A binder for DNA-3-methyladenine glycosylase I, here from an archaeon, faces a mixed surface. Oily and aromatic side chains on the target's helices lie beside loops carrying both acidic and basic groups. The chemical problem is to cover the greasy parts without stranding polar groups away from water.

Target sequence: MEGNEMLEDERRRPPSWMYREESPPSEDSYFENMARVIFLAGFSWKVINDRWPEFRKAFNNFSLKKIALFGPDDEKRLLSNPKIIRNKAKIEATIENARRIIEIQREYGSFKNYINSLDKRDNYSEAIKDISKRFIRMGPSSSRIFLYSIGEDIHRPQEMSRD

Starting design, an 82-residue, three-helix minibinder: SRAARRRAEEIRDDMEANLMFLQIHYGDQIDERALARLQGQVEEAERLFEQLDQDPEANLAKMEEVYAEFRRDFRAVEAAHQ

This is the structural model for those sequences.
Amino acid sequence: MEGNEMLEDERRRPPSWMYREESPPSEDSYFENMARVIFLAGFSWKVINDRWPEFRKAFNNFSLKKIALFGPDDEKRLLSNPKIIRNKAKIEATIENARRIIEIQREYGSFKNYINSLDKRDNYSEAIKDISKRFIRMGPSSSRIFLYSIGEDIHRPQEMSRD
Amino acid sequence: SRAARRRAEEIRDDMEANLMFLQIHYGDQIDERALARLQGQVEEAERLFEQLDQDPEANLAKMEEVYAEFRRDFRAVEAAHQ
Repeated sequence: MEGNEMLEDERRRPPSWMYREESPPSEDSYFENMARVIFLAGFSWKVINDRWPEFRKAFNNFSLKKIALFGPDDEKRLLSNPKIIRNKAKIEATIENARRIIEIQREYGSFKNYINSLDKRDNYSEAIKDISKRFIRMGPSSSRIFLYSIGEDIHRPQEMSRD
Repeated sequence: SRAARRRAEEIRDDMEANLMFLQIHYGDQIDERALARLQGQVEEAERLFEQLDQDPEANLAKMEEVYAEFRRDFRAVEAAHQ
């Protein structure tokens, strides 16, 4: 097996953290993917993904119930952890989004039910707006990547904005 | 002003999204120096945004300059992979 052929084959598959063939296995898995998309924005994906085991430790395996209870002491601990990306706004967004997902679970019975309730016509245009309104640091493009990462049949952009 | 803040948020979000999609399309094929430059431009835009309210028009103008440089460098990376 030649090295170039192996790399090309690996690039044709979706990233291993994305659920393209099966649904996320738990409600926490939806949250973990949302958090990952927020931290990937503006960063080298290699750097974020290489550090992701440390993120999981720092964020209690992205347990919604635990993170929704995080307070100032937890923020200080996270901001002092050199093994993760110490972006205050993204850390705060992740904590607040856990709380918002719990509210959605109360409203819809599960976050999965909320996703299934979204208007998916016109390549998810209204669903993206809904997610962007409800969650912190989830702009239209981040929301698209998130939806793709949890198994939705949303089209990936072929080209970036050219303005 | 509120208009300046909205535009600054748009610039920041668009740069972050573009860098994210570039990595989806090309992964580890991106030259490391080019990727680092694009990342540095995103970091600069974030820094300008954090101090936006200190001088909104001046900081937004600098963000527009960084954004223009980002778009040029982004297109150069895309062209190298066509």

All structures and outcomes here come from computation, not measurement. Each mutant is compared with the parent, the best design so far, and every mutation is in the binder.

## Mutant 1

Problem: Glu78, on helix 3, has no steady target contact. What does p.Glu78Arg do?

Solution: The mutant ranks higher and becomes the parent. The pose shifts and Arg78 forms a salt bridge with target Glu159, so complementary charge probably helps.

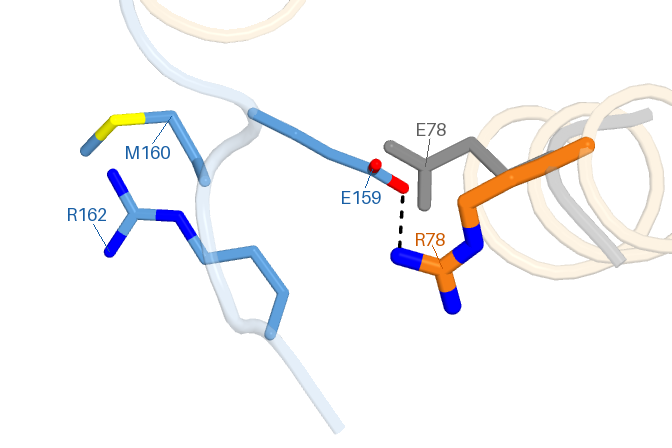
The p.Glu78Arg site with target Glu159, Met160 and Arg162, showing the old side chain in gray, the new in orange and the target's residues in blue. In every panel, a dashed line is a polar contact in that particular model; the discussion ignores those that don't recur across predictions.

## Mutant 2

Problem: On helix 1, Phe21 rests against target Gln158 and Glu159, while Gln23 hydrogen-bonds to the backbone of target Phe43 and Trp45. How do p.Phe21Tyr and p.Gln23Met fare?

Solution: The pair ranks lower, with no reliable pose. Methionine cannot replace those hydrogen bonds, but either mutation could be responsible.

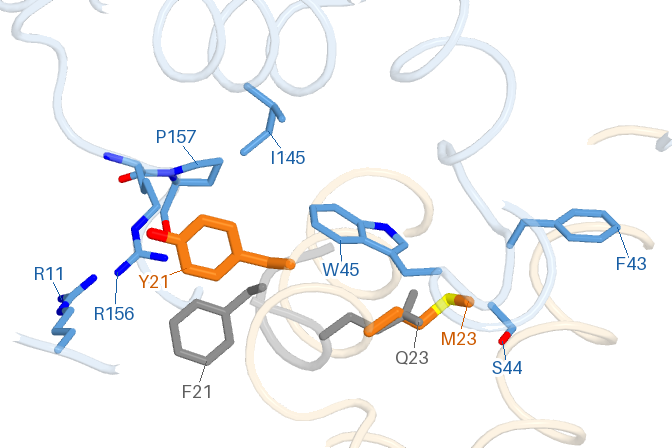
Mutations p.Phe21Tyr and p.Gln23Met overlaid on the parent's pose, with target Phe43, Trp45 and Ile145.

## Mutant 3

Problem: Ala17, on helix 1, grazes target Ser141. What follows from p.Ala17Leu?

Solution: It ranks lower. Leu17 reaches target Ser141, Arg144, Ile145 and Pro157, but the pose shifts and binder Phe21 leaves target Gln158 and Glu159. That rearrangement may outweigh the added packing.

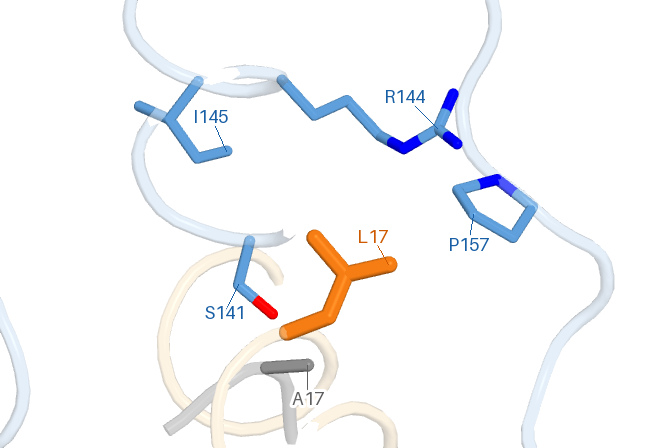
The p.Ala17Leu site with target Ser141, Arg144, Ile145 and Pro157.

## Mutant 4

Problem: Val42, on helix 2, lies against target Gly42. Does p.Val42Tyr matter?

Solution: The ranking holds about steady, and the parent stays. Tyrosine meets the same glycine, apparently finding little use for its ring.

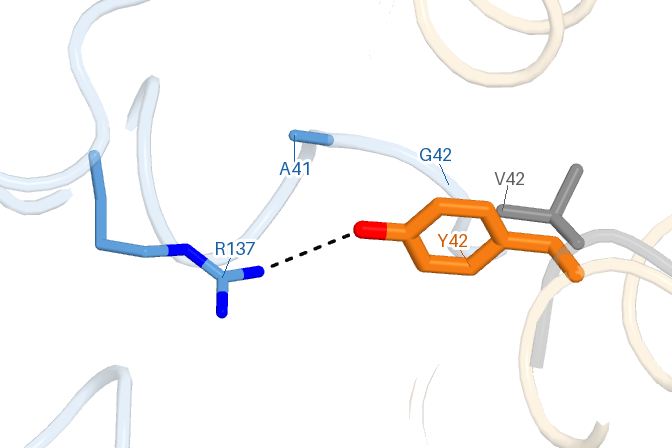
The p.Val42Tyr site with target Ala41, Gly42 and Arg137.

## Mutant 5

Problem: Gln39, on helix 2, touches target Phe43 and hydrogen-bonds to the backbone of target Ser44. What about p.Gln39Leu?

Solution: This is roughly a tie, so it is not kept. Leucine nestles against both residues, perhaps offsetting the lost hydrogen bond.

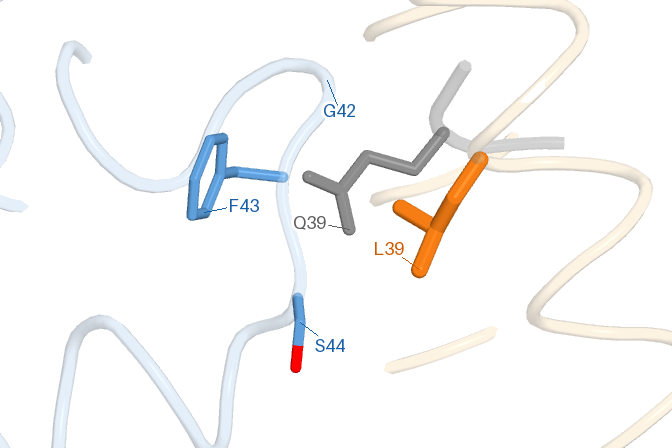
The p.Gln39Leu site with target Gly42, Phe43 and Ser44.

## Mutant 6

Problem: Asp14 and Ala17 only brush target Met160 and Ser141, respectively. Phe21 meets target Gln158 and Glu159, and Gln39 meets target Phe43 and Ser44. How do p.Asp14Arg, p.Ala17Leu, p.Phe21Trp and p.Gln39Leu combine?

Solution: Together they rank far higher, and all four enter the parent. In a shifted pose, Trp21 contacts target Asp9, Ile145, Tyr148 and Arg156, with Leu17 alongside on target Ile145 and Pro157. Arg14 reaches target Glu159 and Met160, and Leu39 covers target Gly42 through Ser44.

Neither leucine helps alone, so their value may depend on their neighbors. No single mutation can take the credit.

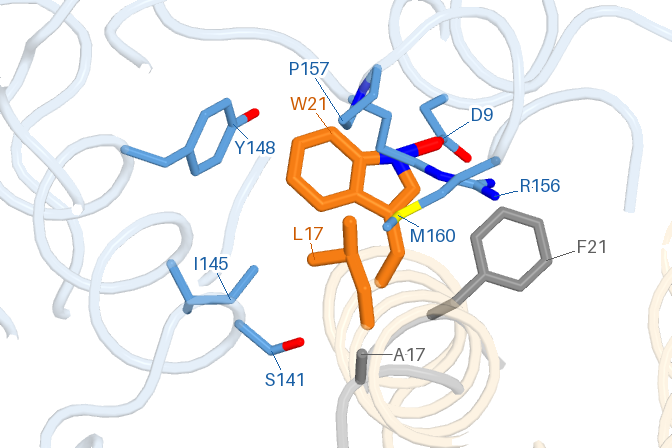
Mutations p.Phe21Trp and p.Ala17Leu with target Ile145, Tyr148, Arg156 and Pro157.

## Mutant 7

Problem: Leu17 sits among target Ser141, Arg144, Ile145, Pro157 and Met160, and Arg78 now pairs with target Glu5. What happens with p.Leu17Lys and p.Arg78Asn?

Solution: The mutant ranks far lower. The pose shifts, Lys17 retains only target Ser141 and Pro157, and Asn78 trades the salt bridge for a hydrogen bond to target Glu159. Lysine plausibly suits this oily, arginine-flanked spot poorly, though both mutations may contribute.

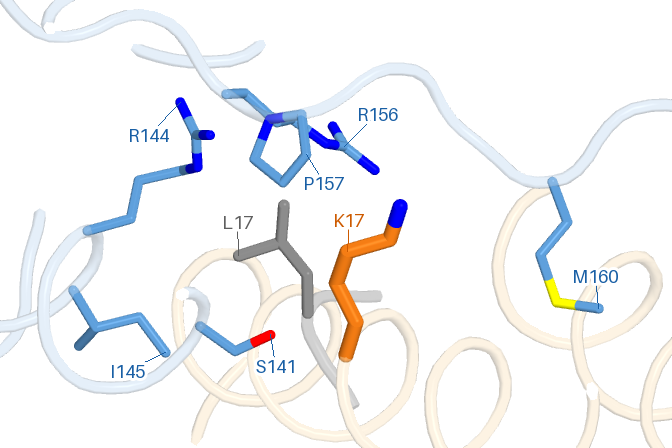
The p.Leu17Lys site with target Ser141, Arg144, Ile145 and Pro157.

## Mutant 8

Problem: Trp21 lies against target Ile145 and Tyr148, and loop residue Asp28 against target Lys46. On helix 3, Tyr67 hydrogen-bonds to target Asp163, which Arg75 skims. Where do p.Trp21Asp, p.Asp28Tyr, p.Tyr67Asn and p.Arg75Tyr lead?

Solution: They rank much lower. The pose moves, Asp21 hardly reaches target Pro157, and positions 67 and 75 lack steady contacts. Tyr28 gains a hydrogen bond to target Asp50, but losing the tryptophan's broad surface likely costs more.

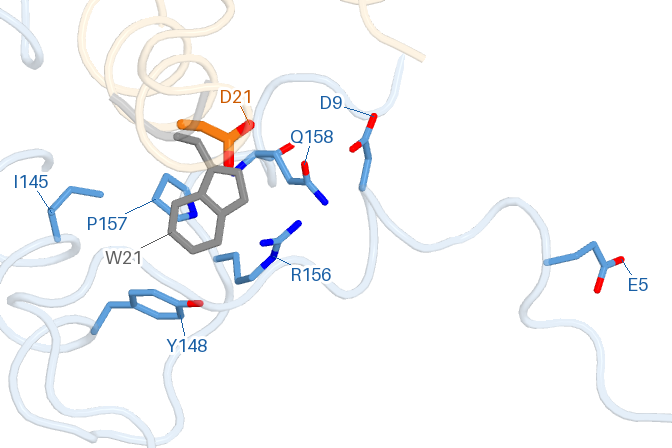
The p.Trp21Asp site with target Ile145, Tyr148, Arg156 and Pro157.

## Mutant 9

Problem: Leu39 covers target Gly42 through Ser44, while Arg78 pairs with target Glu5. What comes of p.Leu39Lys and p.Arg78Leu?

Solution: The result ranks far lower, in a different pose. Lys39 finds no steady partner, and Leu78 meets target Leu7. Losing packing and a salt bridge together may dislodge the binder.

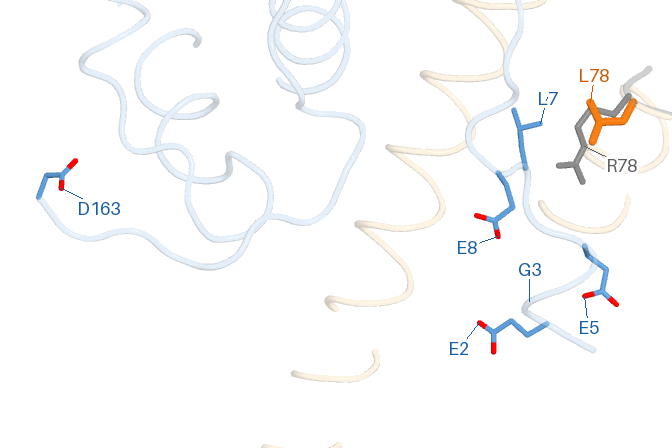
The p.Arg78Leu site with target Glu5, Leu7 and Glu8.

## Mutant 10

Problem: Trp21 and Ile24 share target Ile145 and Tyr148, Asp28 touches target Lys46, and Leu35 touches target Ser44. What is the effect of p.Trp21Thr, p.Ile24Ser, p.Asp28Glu and p.Leu35Glu?

Solution: This set ranks far lower and yields no dependable pose. Three hydrophobic side chains turn polar at once, probably stripping the interface of its core.

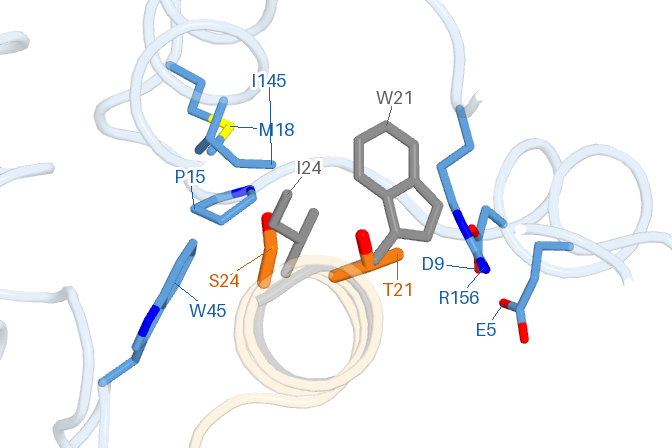
Mutations p.Ile24Ser and p.Trp21Thr overlaid on the parent's pose, with target Met18, Trp45 and Ile145.

## Mutant 11

Problem: On helix 1, Asp13 makes a backbone hydrogen bond to target Ser141, and His25 contacts target Asp9 and Arg12. How do p.Asp13Asn and p.His25Glu compare?

Solution: They rank higher, giving a new parent. Asn13 keeps the backbone bond, Glu25 forms a salt bridge with target Arg156, and Trp21 gains target Ile154 and Pro157, although Arg78 loses its salt bridge. The new charge pair is a plausible cause, but it is not tested alone.

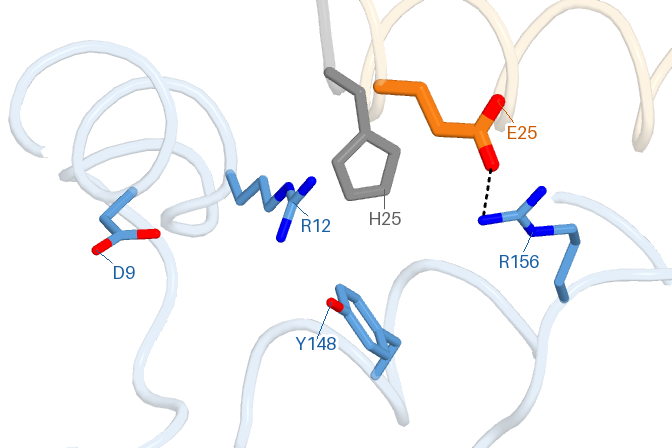
The p.His25Glu site with target Asp9, Arg12 and Arg156.

## Mutant 12

Problem: Asn18, on helix 1, leans on target Pro157 and Met160. Does p.Asn18Gln change things?

Solution: It ranks about level, so Asn18 stays. Glutamine keeps both contacts and hydrogen-bonds to the backbone of target Gln158, perhaps merely replacing a bond to water.

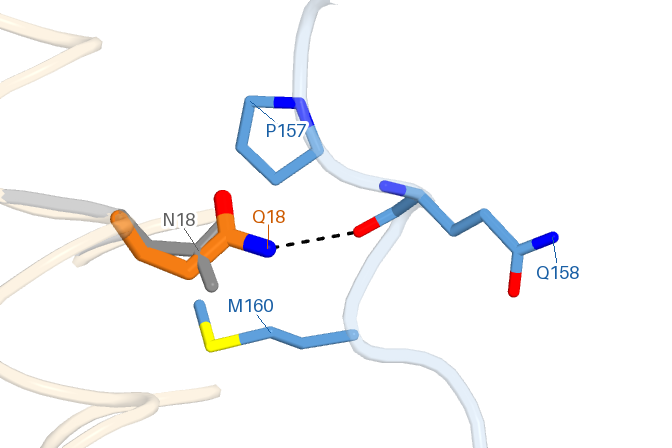
The p.Asn18Gln site with target Pro157, Gln158 and Met160.

## Mutant 13

Problem: Glu16, on helix 1, is just within reach of target Ser141. What does p.Glu16Arg bring?

Solution: It ranks lower, though Arg16 only grazes target Ser141 and Ser142. Elsewhere, Trp21 loses target Ile154 and binder Arg75 approaches the like-charged target Arg162. The local contacts offer no clear explanation.

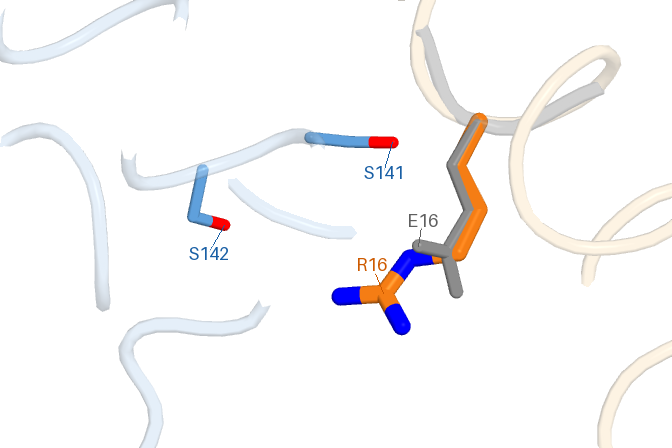
The p.Glu16Arg site with target Ser141 and Ser142.

## Mutant 14

Problem: Asn13 bonds to target Ser141, Glu25 pairs with target Arg156, and Phe70 and Arg71 on helix 3 touch target Met160. How do p.Asn13Lys, p.Glu25Asp, p.Phe70Met and p.Arg71Gln perform?

Solution: The combination ranks lower. Asp25 preserves the salt bridge, and Met70 and Gln71 still touch target Met160. Lys13 loses the backbone bond, one possible cause among several.

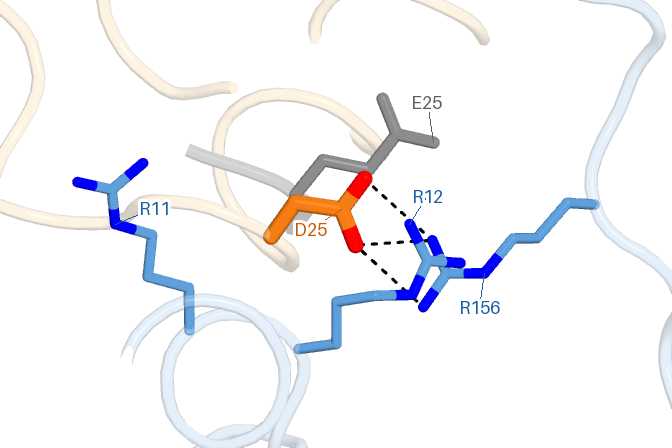
The p.Glu25Asp site with target Arg11, Arg12 and Arg156.

## Mutant 15

Problem: Glu25 pairs with target Arg156, and Phe70 rests on target Met160. What do p.Glu25Leu and p.Phe70Tyr do?

Solution: These rank lower than the parent. Leu25 merely brushes target Arg12, and Tyr70 has no steady contact. Either the missing salt bridge or the lost packing could account for it.

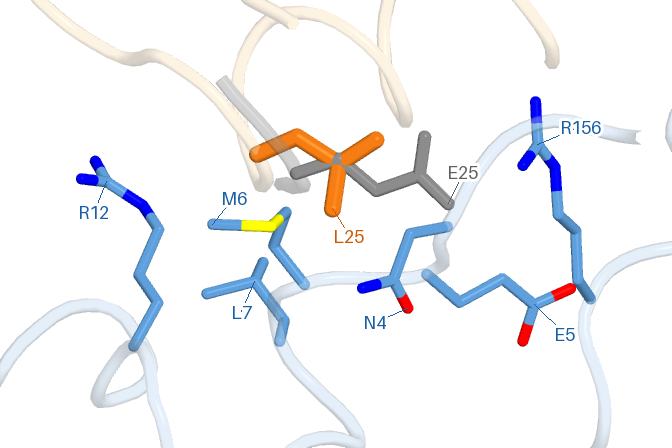
The p.Glu25Leu site with target Arg12 and Arg156.

## Mutant 16

Problem: Ile24 fits among target Met18, Trp45, Ile145 and Tyr148, while Phe70 touches target Met160. How do p.Ile24Thr and p.Phe70Tyr fare?

Solution: The mutant ranks far lower. Tyr70 keeps its contact, but Thr24 and binder Leu17 both lose target Ile145. The drop exceeds that of mutant 15, which shares Tyr70, suggesting that a smaller, polar residue at 24 is costly.

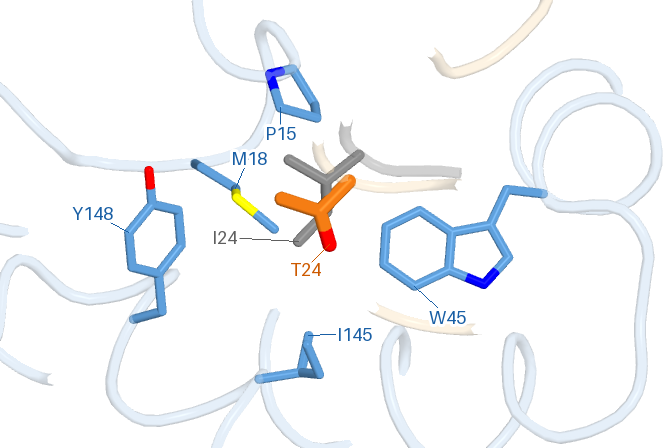
The p.Ile24Thr site with target Met18, Trp45, Ile145 and Tyr148.

## What this target wants

The best design is mutant 11, which ranks far higher than the start and has a confidently predicted interface. It carries p.Asp13Asn, p.Asp14Arg, p.Ala17Leu, p.Phe21Trp, p.His25Glu, p.Gln39Leu and p.Glu78Arg.

Final sequence: SRAARRRAEEIRNRMELNLMWLQIEYGDQIDERALARLLGQVEEAERLFEQLDQDPEANLAKMEEVYAEFRRDFRAVRAAHQ

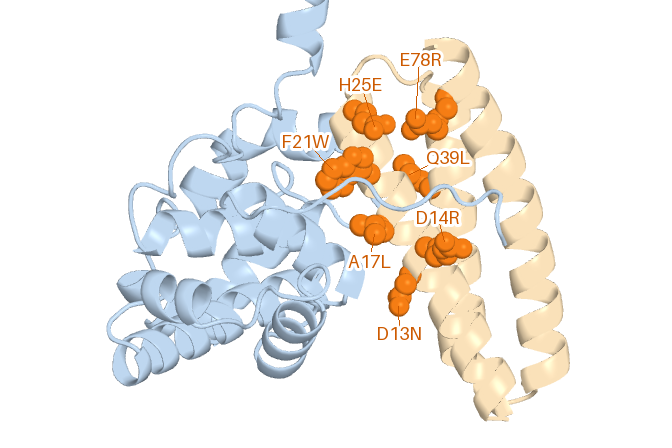
The final complex, with the target in pale blue, the binder in pale orange and side chains that differ from the start as orange spheres.

The predictions favor a hydrophobic stripe on helix 1, with Leu17, Met20, Trp21 and Ile24 surrounding target Ile145, although Leu17 appears only in a successful combination and ranks lower alone. On helix 2, Leu35 and Leu39 cover the loop around target Ser44. On helix 3, Tyr67, Phe70, Arg71 and Phe74 gather around target Met160.

Around this core, the models favor matched polar partners: Gln23 with the backbone of target Phe43 and Trp45, Glu25 with target Arg156, and Arg14 with target Asp163. Arg78 helps early but ends near the like-charged target Arg156, so its final value is uncertain.

The predictions argue against charged or small polar residues at binder positions 17, 21 and 24, and against lysine at 39, though that evidence comes from combined mutations. They also caution against judging a mutation by its added contacts alone, since the whole pose can move in response.